Engineer: The target is the bacterial sulfurtransferase TusA: MSYSVKKVLDLRGVECPMNIIIAKKELEKLSRGDVVKIIVDFPAAKEDVPRSLQRDGHKILSITDLRDFTEIFVQV
The starting binder is an antibody Fv, numbered sequentially along each chain: VH: EVQLVESGGGLVKPGGSLRLSCAASGFTFSSYFFSWVRQTPEKRLEWVATILLTNSLKYFPDSVQGRFTISRDNAKNSLYLQMNSLRAEDTAVYYCARLVFYSSRLGIDSWGQGTTVTVSS VL: DIVMTQTPLSLSVTPGQPASISCKSSQSHLYGDGKNAVNWYLQKPGQSPQLLIYLTSKRASGVPDRFSGSGSGTDFTLKISRVEAEDVGVYYCLQANVLQLTFGGGTKVEIK

Co-folded model of the target and the binder:
Amino acid sequence: MSYSVKKVLDLRGVECPMNIIIAKKELEKLSRGDVVKIIVDFPAAKEDVPRSLQRDGHKILSITDLRDFTEIFVQV
Amino acid sequence: EVQLVESGGGLVKPGGSLRLSCAASGFTFSSYFFSWVRQTPEKRLEWVATILLTNSLKYFPDSVQGRFTISRDNAKNSLYLQMNSLRAEDTAVYYCARLVFYSSRLGIDSWGQGTTVTVSS
Amino acid sequence: DIVMTQTPLSLSVTPGQPASISCKSSQSHLYGDGKNAVNWYLQKPGQSPQLLIYLTSKRASGVPDRFSGSGSGTDFTLKISRVEAEDVGVYYCLQANVLQLTFGGGTKVEIK
């Protein structure tokens, strides 16, 4: 799956819940329809970040677990 | 041994530009967040910029937003602060600061020696 | 934005006597798990700041146990049980997250 990504949010090293807070704040700066790649490595973030963003009305396009981190693609 | 060494300070006229550098050694540079913090002549400490593990995410106070940018080169273990449109109130000692999380709270655990920037007519 | 108000601005202390420094946050807004925390730094004359206390009450490596921190919510305190000559300098509190770092205005501690 290939997306035209507007912005990459590399949140590796950021613990919960600051990773959620930052993700929400960065998405507020963007326009509806923009696709964002979010990278997390805190264990709970792969579930908590997409859940929280979905609750705010964003679309979770994909979640991919890699060896040392998780990539989350989100449409604003 | 953690070392952070700032350089690039100097005397500059208002409206001018300077680029500060911070050379890091003794730790895995790419695993840490960094900030620039400045100390005014009145001895107040002021946050200037923060960068996460890559050049992806950067944060600034309103006082420097749009004039300063922060960057890092993880291959060279180096942190940078580009300062443009300098003003007299930017006169300060600029510190490179290594950030760490303590149980989900952020703090500074290491500071460089500082480099002095003087903005004067 | 958060303002950290630090008092007193200066202290002149007889050696061996206690000292107490207050840091108050303008907001009780919670970052993360609902708990505010501060770090404390000492800048000795001619030096860079150095970490004394993190997470409000935990001493950094090598910091003597005469230094203690406490507080919660918006009110935080650094205490030095017996001030020594090497404790001279300016003390700063810090409240920080990834989006913002806010320092107190500093407290100069001197020996009289």
Where do they meet?

Analyst: The heavy chain follows the target's strand from Val8 to Asp10 and its loop from Leu11 to Cys16, and also reaches its Glu26. The light chain covers Met18, Ile22 and Lys25 on a target helix. Nothing here is measured; structures and binding effects alike are a model's predictions.

Engineer: The start is our reference, the best design so far. Would heavy L53Y with heavy F101D hurt binding?

Analyst: Yes, it's predicted to hurt badly. Heavy Leu53 rests against target Arg12, and heavy Phe101 against target Val14 and Glu15. The variant has no reliable pose, but aspartate plausibly sacrifices nonpolar contact and repels that glutamate. The reference stays.

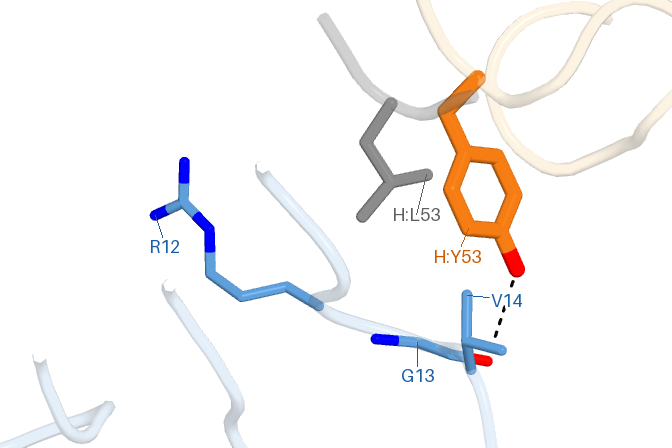
Heavy L53Y, with the old side chain gray, the new one orange, and target Arg12, Gly13 and Val14 blue. Here and below, any dashes link polar atoms that lie close in one sampled model; only those that persist from model to model count as bonds in the text.

Engineer: I'm thinking about heavy Y59F with light L99F. Worth it?

Analyst: Probably not; binding is predicted to fall. Heavy Tyr59 hydrogen-bonds to target Glu26, while light Leu99 fits against target Met18, Ile22 and Lys25. The new contacts are uncertain. Losing the tyrosine hydroxyl could be responsible, as could crowding the helix with a rigid ring.

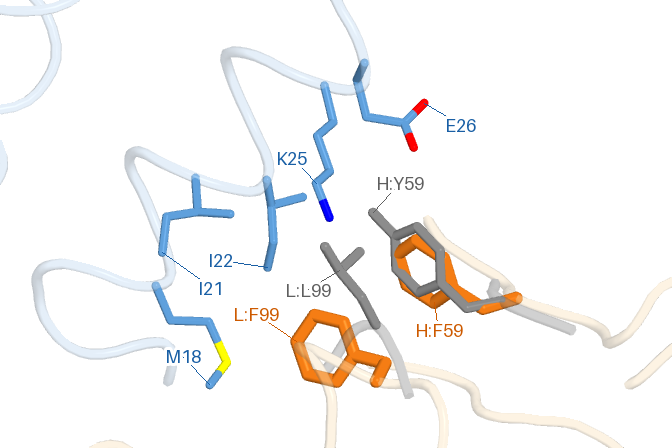
Light L99F and heavy Y59F beside target Met18, Ile22, Lys25 and Glu26.

Engineer: Does heavy F33N make this a weaker binder?

Analyst: Yes, far weaker in the prediction. Heavy Phe33 lies over target Gly13 and Val14, where glycine's lack of a side chain lets a ring approach the backbone. Small, polar asparagine probably cannot replace that surface, and the model finds no convincing placement for the binder.

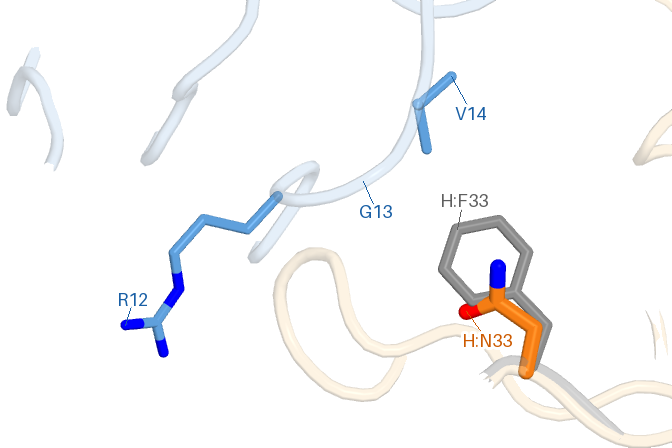
Heavy F33N laid onto the earlier pose, near target Arg12, Gly13 and Val14.

Engineer: Would heavy Y59L with heavy F101R hurt how it sticks?

Analyst: Yes, a large loss is predicted. Leucine cannot make heavy Tyr59's hydrogen bond to target Glu26, and arginine removes the ring beside target Val14. A positive charge might seem suited to target Glu15, but no dependable pose supports that pairing.

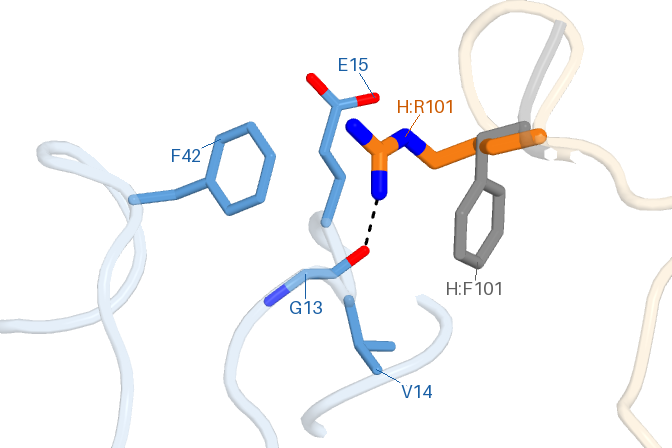
Heavy F101R with target Gly13, Val14, Glu15 and Phe42.

Engineer: Is heavy S104L with light L99A worth making?

Analyst: Probably not; predicted binding falls steeply. Heavy Ser104 hydrogen-bonds through its backbone to target Glu15, and also bonds to the backbone of target Cys16. Leucine may be too bulky for that polar spot, while alanine at light 99 would reach less of the helix. The resulting arrangement is unresolved.

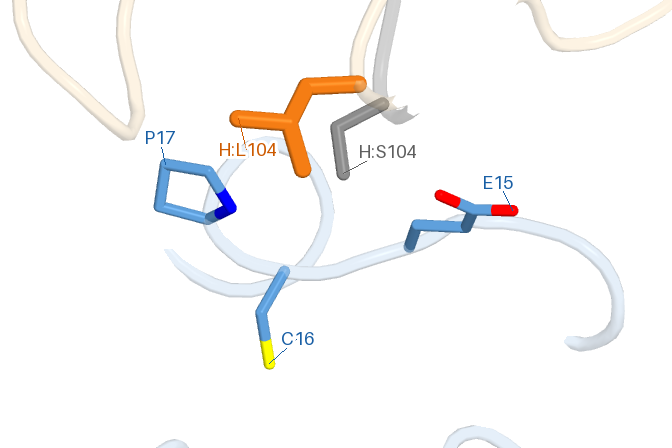
Heavy S104L laid onto the earlier pose, beside target Glu15, Cys16 and Pro17.

Engineer: Does heavy T54S weaken the binder?

Analyst: No, it's predicted to strengthen it. Heavy Thr54 only grazes target Asp10 and Arg12, whereas serine hydrogen-bonds to that aspartate. Dropping the methyl group may let the hydroxyl turn more easily toward the carboxylate. This design becomes the reference.

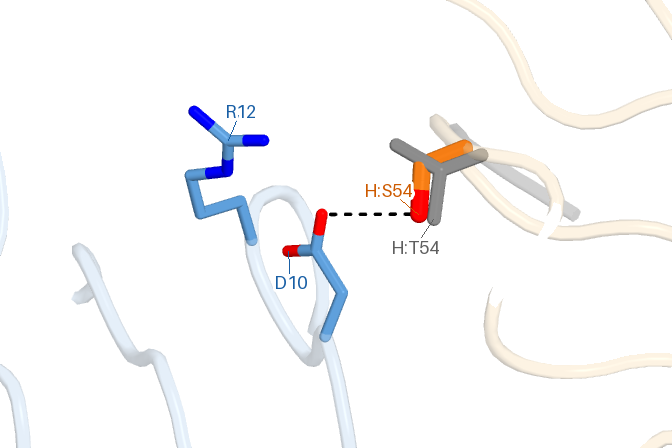
Heavy T54S with target Asp10 and Arg12.

Engineer: From there, would heavy S54V with heavy S56R hurt?

Analyst: Yes, it's expected to hurt a great deal. Valine has no hydroxyl to offer target Asp10. Heavy Ser56 hydrogen-bonds to the backbone of target Val8 and Asp10, a close approach that long arginine may prevent. The variant cannot be placed with confidence, and neither change stays.

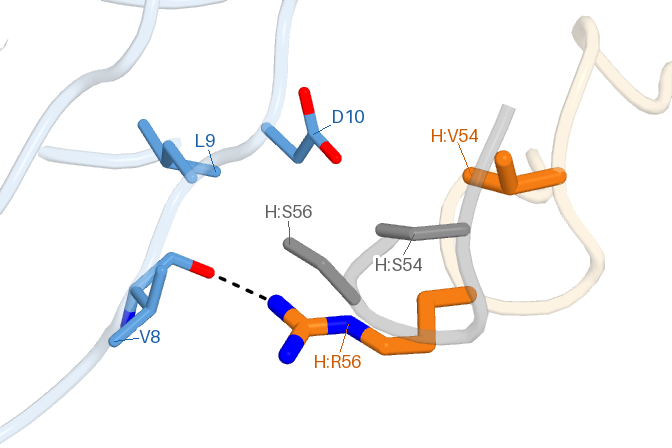
Heavy S56R and S54V beside target Val8, Leu9 and Asp10.

Engineer: How about heavy F33L with heavy S54T? Worth it?

Analyst: Not for binding; little difference is expected. Heavy Leu33 merely brushes target Gly13, giving up the ring's packing. Heavy Thr54 hydrogen-bonds to target Asp10 here, so that bond does not require serine. New contacts may compensate: heavy Leu53 with target Gly13, light Tyr31 with target Met18, and light Val98 with target Ile21. The reference stays.

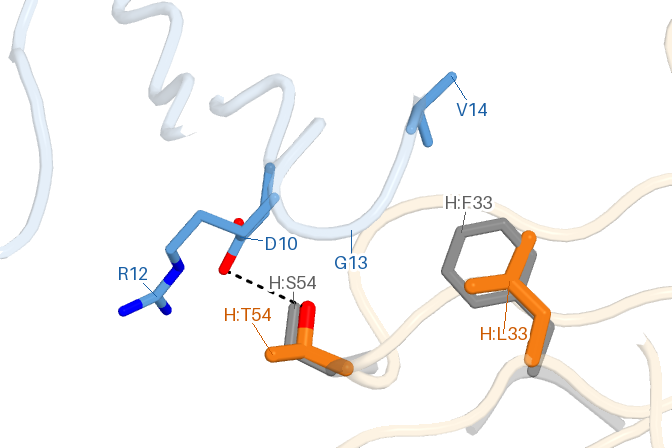
Heavy F33L and S54T with target Asp10, Arg12, Gly13 and Val14.

Engineer: Do heavy S54G and heavy F101Y make it weaker?

Analyst: Yes, modelled binding is weaker. Glycine loses the hydrogen bond to target Asp10. Tyrosine only skims target Gly13, Val14 and Glu15, where phenylalanine sits firmly against the latter two; perhaps the added hydroxyl shifts the ring. Light Leu99 also loses target Ile22. Either change could be responsible.

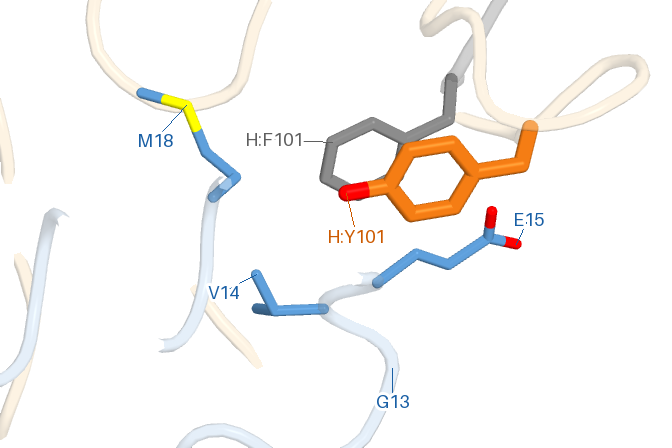
Heavy F101Y near target Gly13, Val14, Glu15 and Met18.

Engineer: Would light V98L with light L99R hurt its hold?

Analyst: Yes, severely, according to the prediction. Both original residues lean on target Met18 and Ile22. No trustworthy pose emerges afterward, but burying arginine's charge against this hydrophobic patch is a plausible cost. The leucine's own effect cannot be separated.

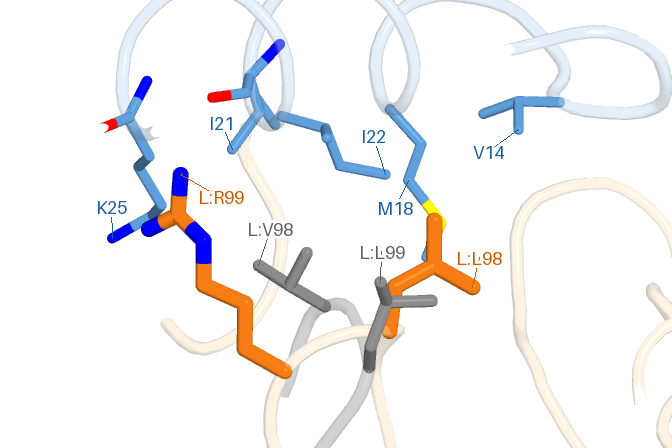
Light L99R and V98L laid onto the earlier pose, by target Met18, Ile22 and Lys25.

Engineer: Would a step with heavy F33N and heavy S56N pay off?

Analyst: Probably not; a steep fall in binding is predicted, with the pose left uncertain. Asparagine at heavy 56 might disturb serine's bonds to the target strand. However, F33N alone is already very damaging, probably by uncovering target Gly13 and Val14, so this step says little about S56N.

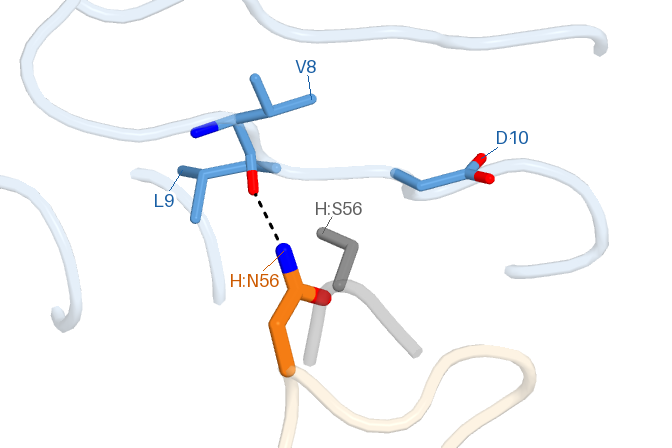
Heavy S56N beside target Val8, Leu9 and Asp10.

Engineer: Does heavy L52N with light V98Y weaken binding?

Analyst: Yes, it's predicted to be much weaker. Heavy Leu52 has only glancing contact with target Asp10, Leu11 and Val14, though it may support its own loop. Tyrosine may be too large for light Val98's place against target Met18 and Ile22. Without a credible pose, both remain guesses.

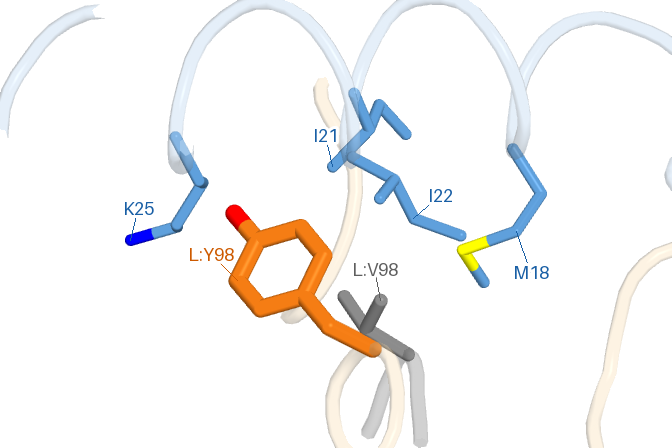
Light V98Y with target Met18, Ile21, Ile22 and Lys25.

Engineer: Would heavy S103R with light V98I hurt?

Analyst: No, it's predicted to help greatly, actually. Light Ile98 keeps target Met18 and Ile22 and adds target Val14, suggesting its extra carbon fills a hydrophobic gap. Heavy Ser103 has no consistent contact, while arginine just reaches target Glu15 and may add electrostatic attraction.

Elsewhere, light Tyr31 gains target Met18, light Leu99 loses target Ile22, and heavy Ser56 loses its bond to target Val8. Neither change can be credited alone, and both enter the reference.

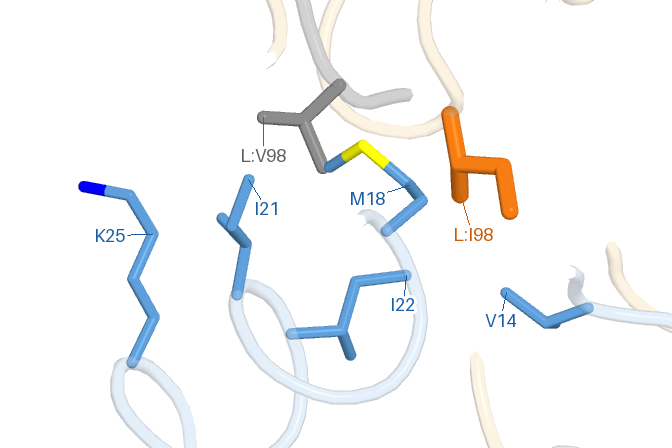
Light V98I among target Val14, Met18, Ile21, Ile22 and Lys25.

Engineer: I'm considering heavy S56T with heavy Y102R. Worth it?

Analyst: Probably, yes. A gain in binding is predicted. Threonine retains serine's hydrogen bond to the backbone of target Asp10 and adds packing against target Val8 and Asp10, plausibly through its methyl group. Heavy 102 has no lasting target contact before or after, although an indirect contribution is possible. Both changes join the reference.

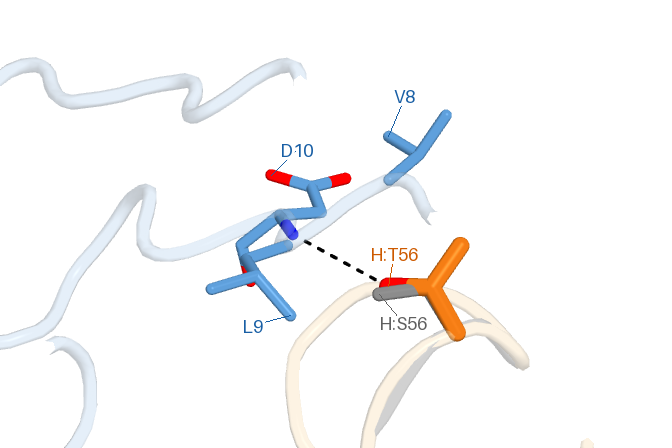
Heavy S56T alongside target Val8, Leu9 and Asp10.

Engineer: Does heavy L53E make this a weaker binder?

Analyst: Yes, predicted binding is far weaker. Heavy Leu53 lies against target Arg12, so glutamate might look like a salt-bridge partner, yet no reliable complex results. Leucine probably suits the nonpolar part of that arginine, where a carboxylate would be costly to bury.

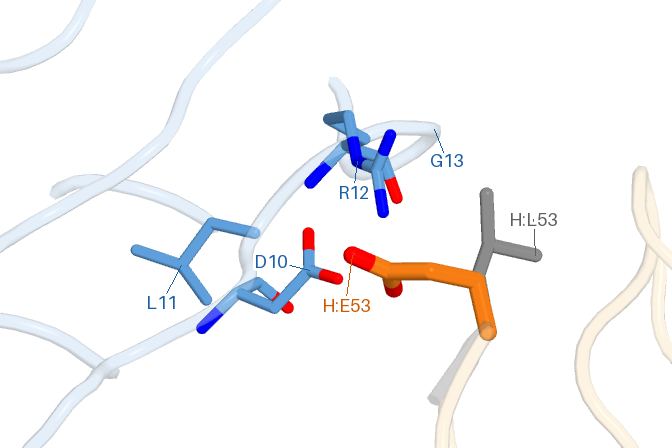
Heavy L53E laid onto the earlier pose, near target Asp10, Leu11, Arg12 and Gly13.

Engineer: Would heavy L53Y on its own hurt?

Analyst: Yes, it's predicted to hurt badly. Tyrosine keeps leucine's contact with target Arg12 and adds target Gly13, while heavy Phe101 loses target Met18. These contacts do not readily explain so large a fall. The reference stays.

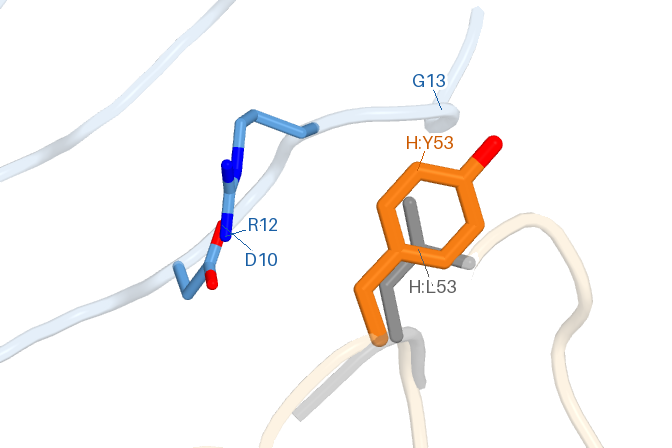
Heavy L53Y with target Asp10, Arg12 and Gly13.

Engineer: Which design comes out best overall?

Analyst: The one carrying heavy T54S, S56T, Y102R and S103R with light V98I. It is predicted to bind far better than the start, and its interface is modelled with confidence. Its sequence is: VH: EVQLVESGGGLVKPGGSLRLSCAASGFTFSSYFFSWVRQTPEKRLEWVATILLSNTLKYFPDSVQGRFTISRDNAKNSLYLQMNSLRAEDTAVYYCARLVFRRSRLGIDSWGQGTTVTVSS VL: DIVMTQTPLSLSVTPGQPASISCKSSQSHLYGDGKNAVNWYLQKPGQSPQLLIYLTSKRASGVPDRFSGSGSGTDFTLKISRVEAEDVGVYYCLQANILQLTFGGGTKVEIK

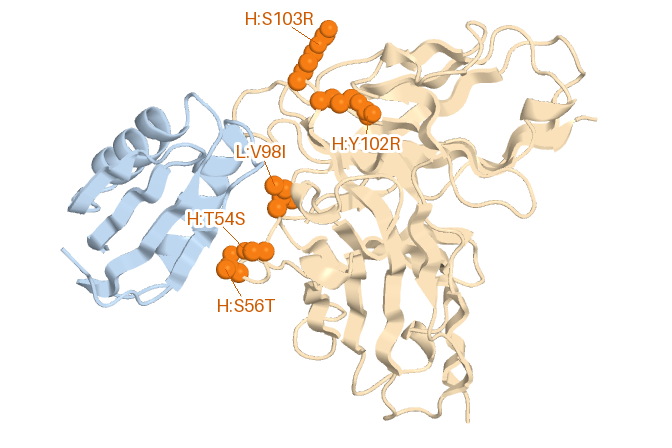
The whole final complex, with the target pale blue, the binder pale orange, and side chains that differ from the start as orange spheres.

Engineer: So what does this target want from a binder?

Analyst: Along the target strand, the predictions favor small hydroxyl-bearing residues, with heavy Ser54 and Thr56 bonding to target Asp10. Over the target loop, they favor nonpolar surfaces: heavy Leu53 against target Arg12, and heavy Phe33 and Phe101 around target Val14. Leucine at heavy 33 appears tolerable, at least alongside heavy S54T.

At the helix, they favor aliphatic side chains, with light Ile98 and Leu99 covering target Met18 and Ile22, flanked by light Tyr31 and Asn97. The best design also keeps polar anchors from heavy Tyr59 to target Glu26, and from heavy Ser104 to target Glu15 and Cys16. Its arginines at heavy 102 and 103 accompany predicted gains, but their own value is unknown.

The clearest things to avoid are asparagine at heavy 33 and glutamate or tyrosine at heavy 53. Paired changes also argue, less firmly, against charge at heavy 101 or light 99, large side chains at heavy 56, heavy 104 or light 98, and removing the hydroxyl at heavy 54 or 59.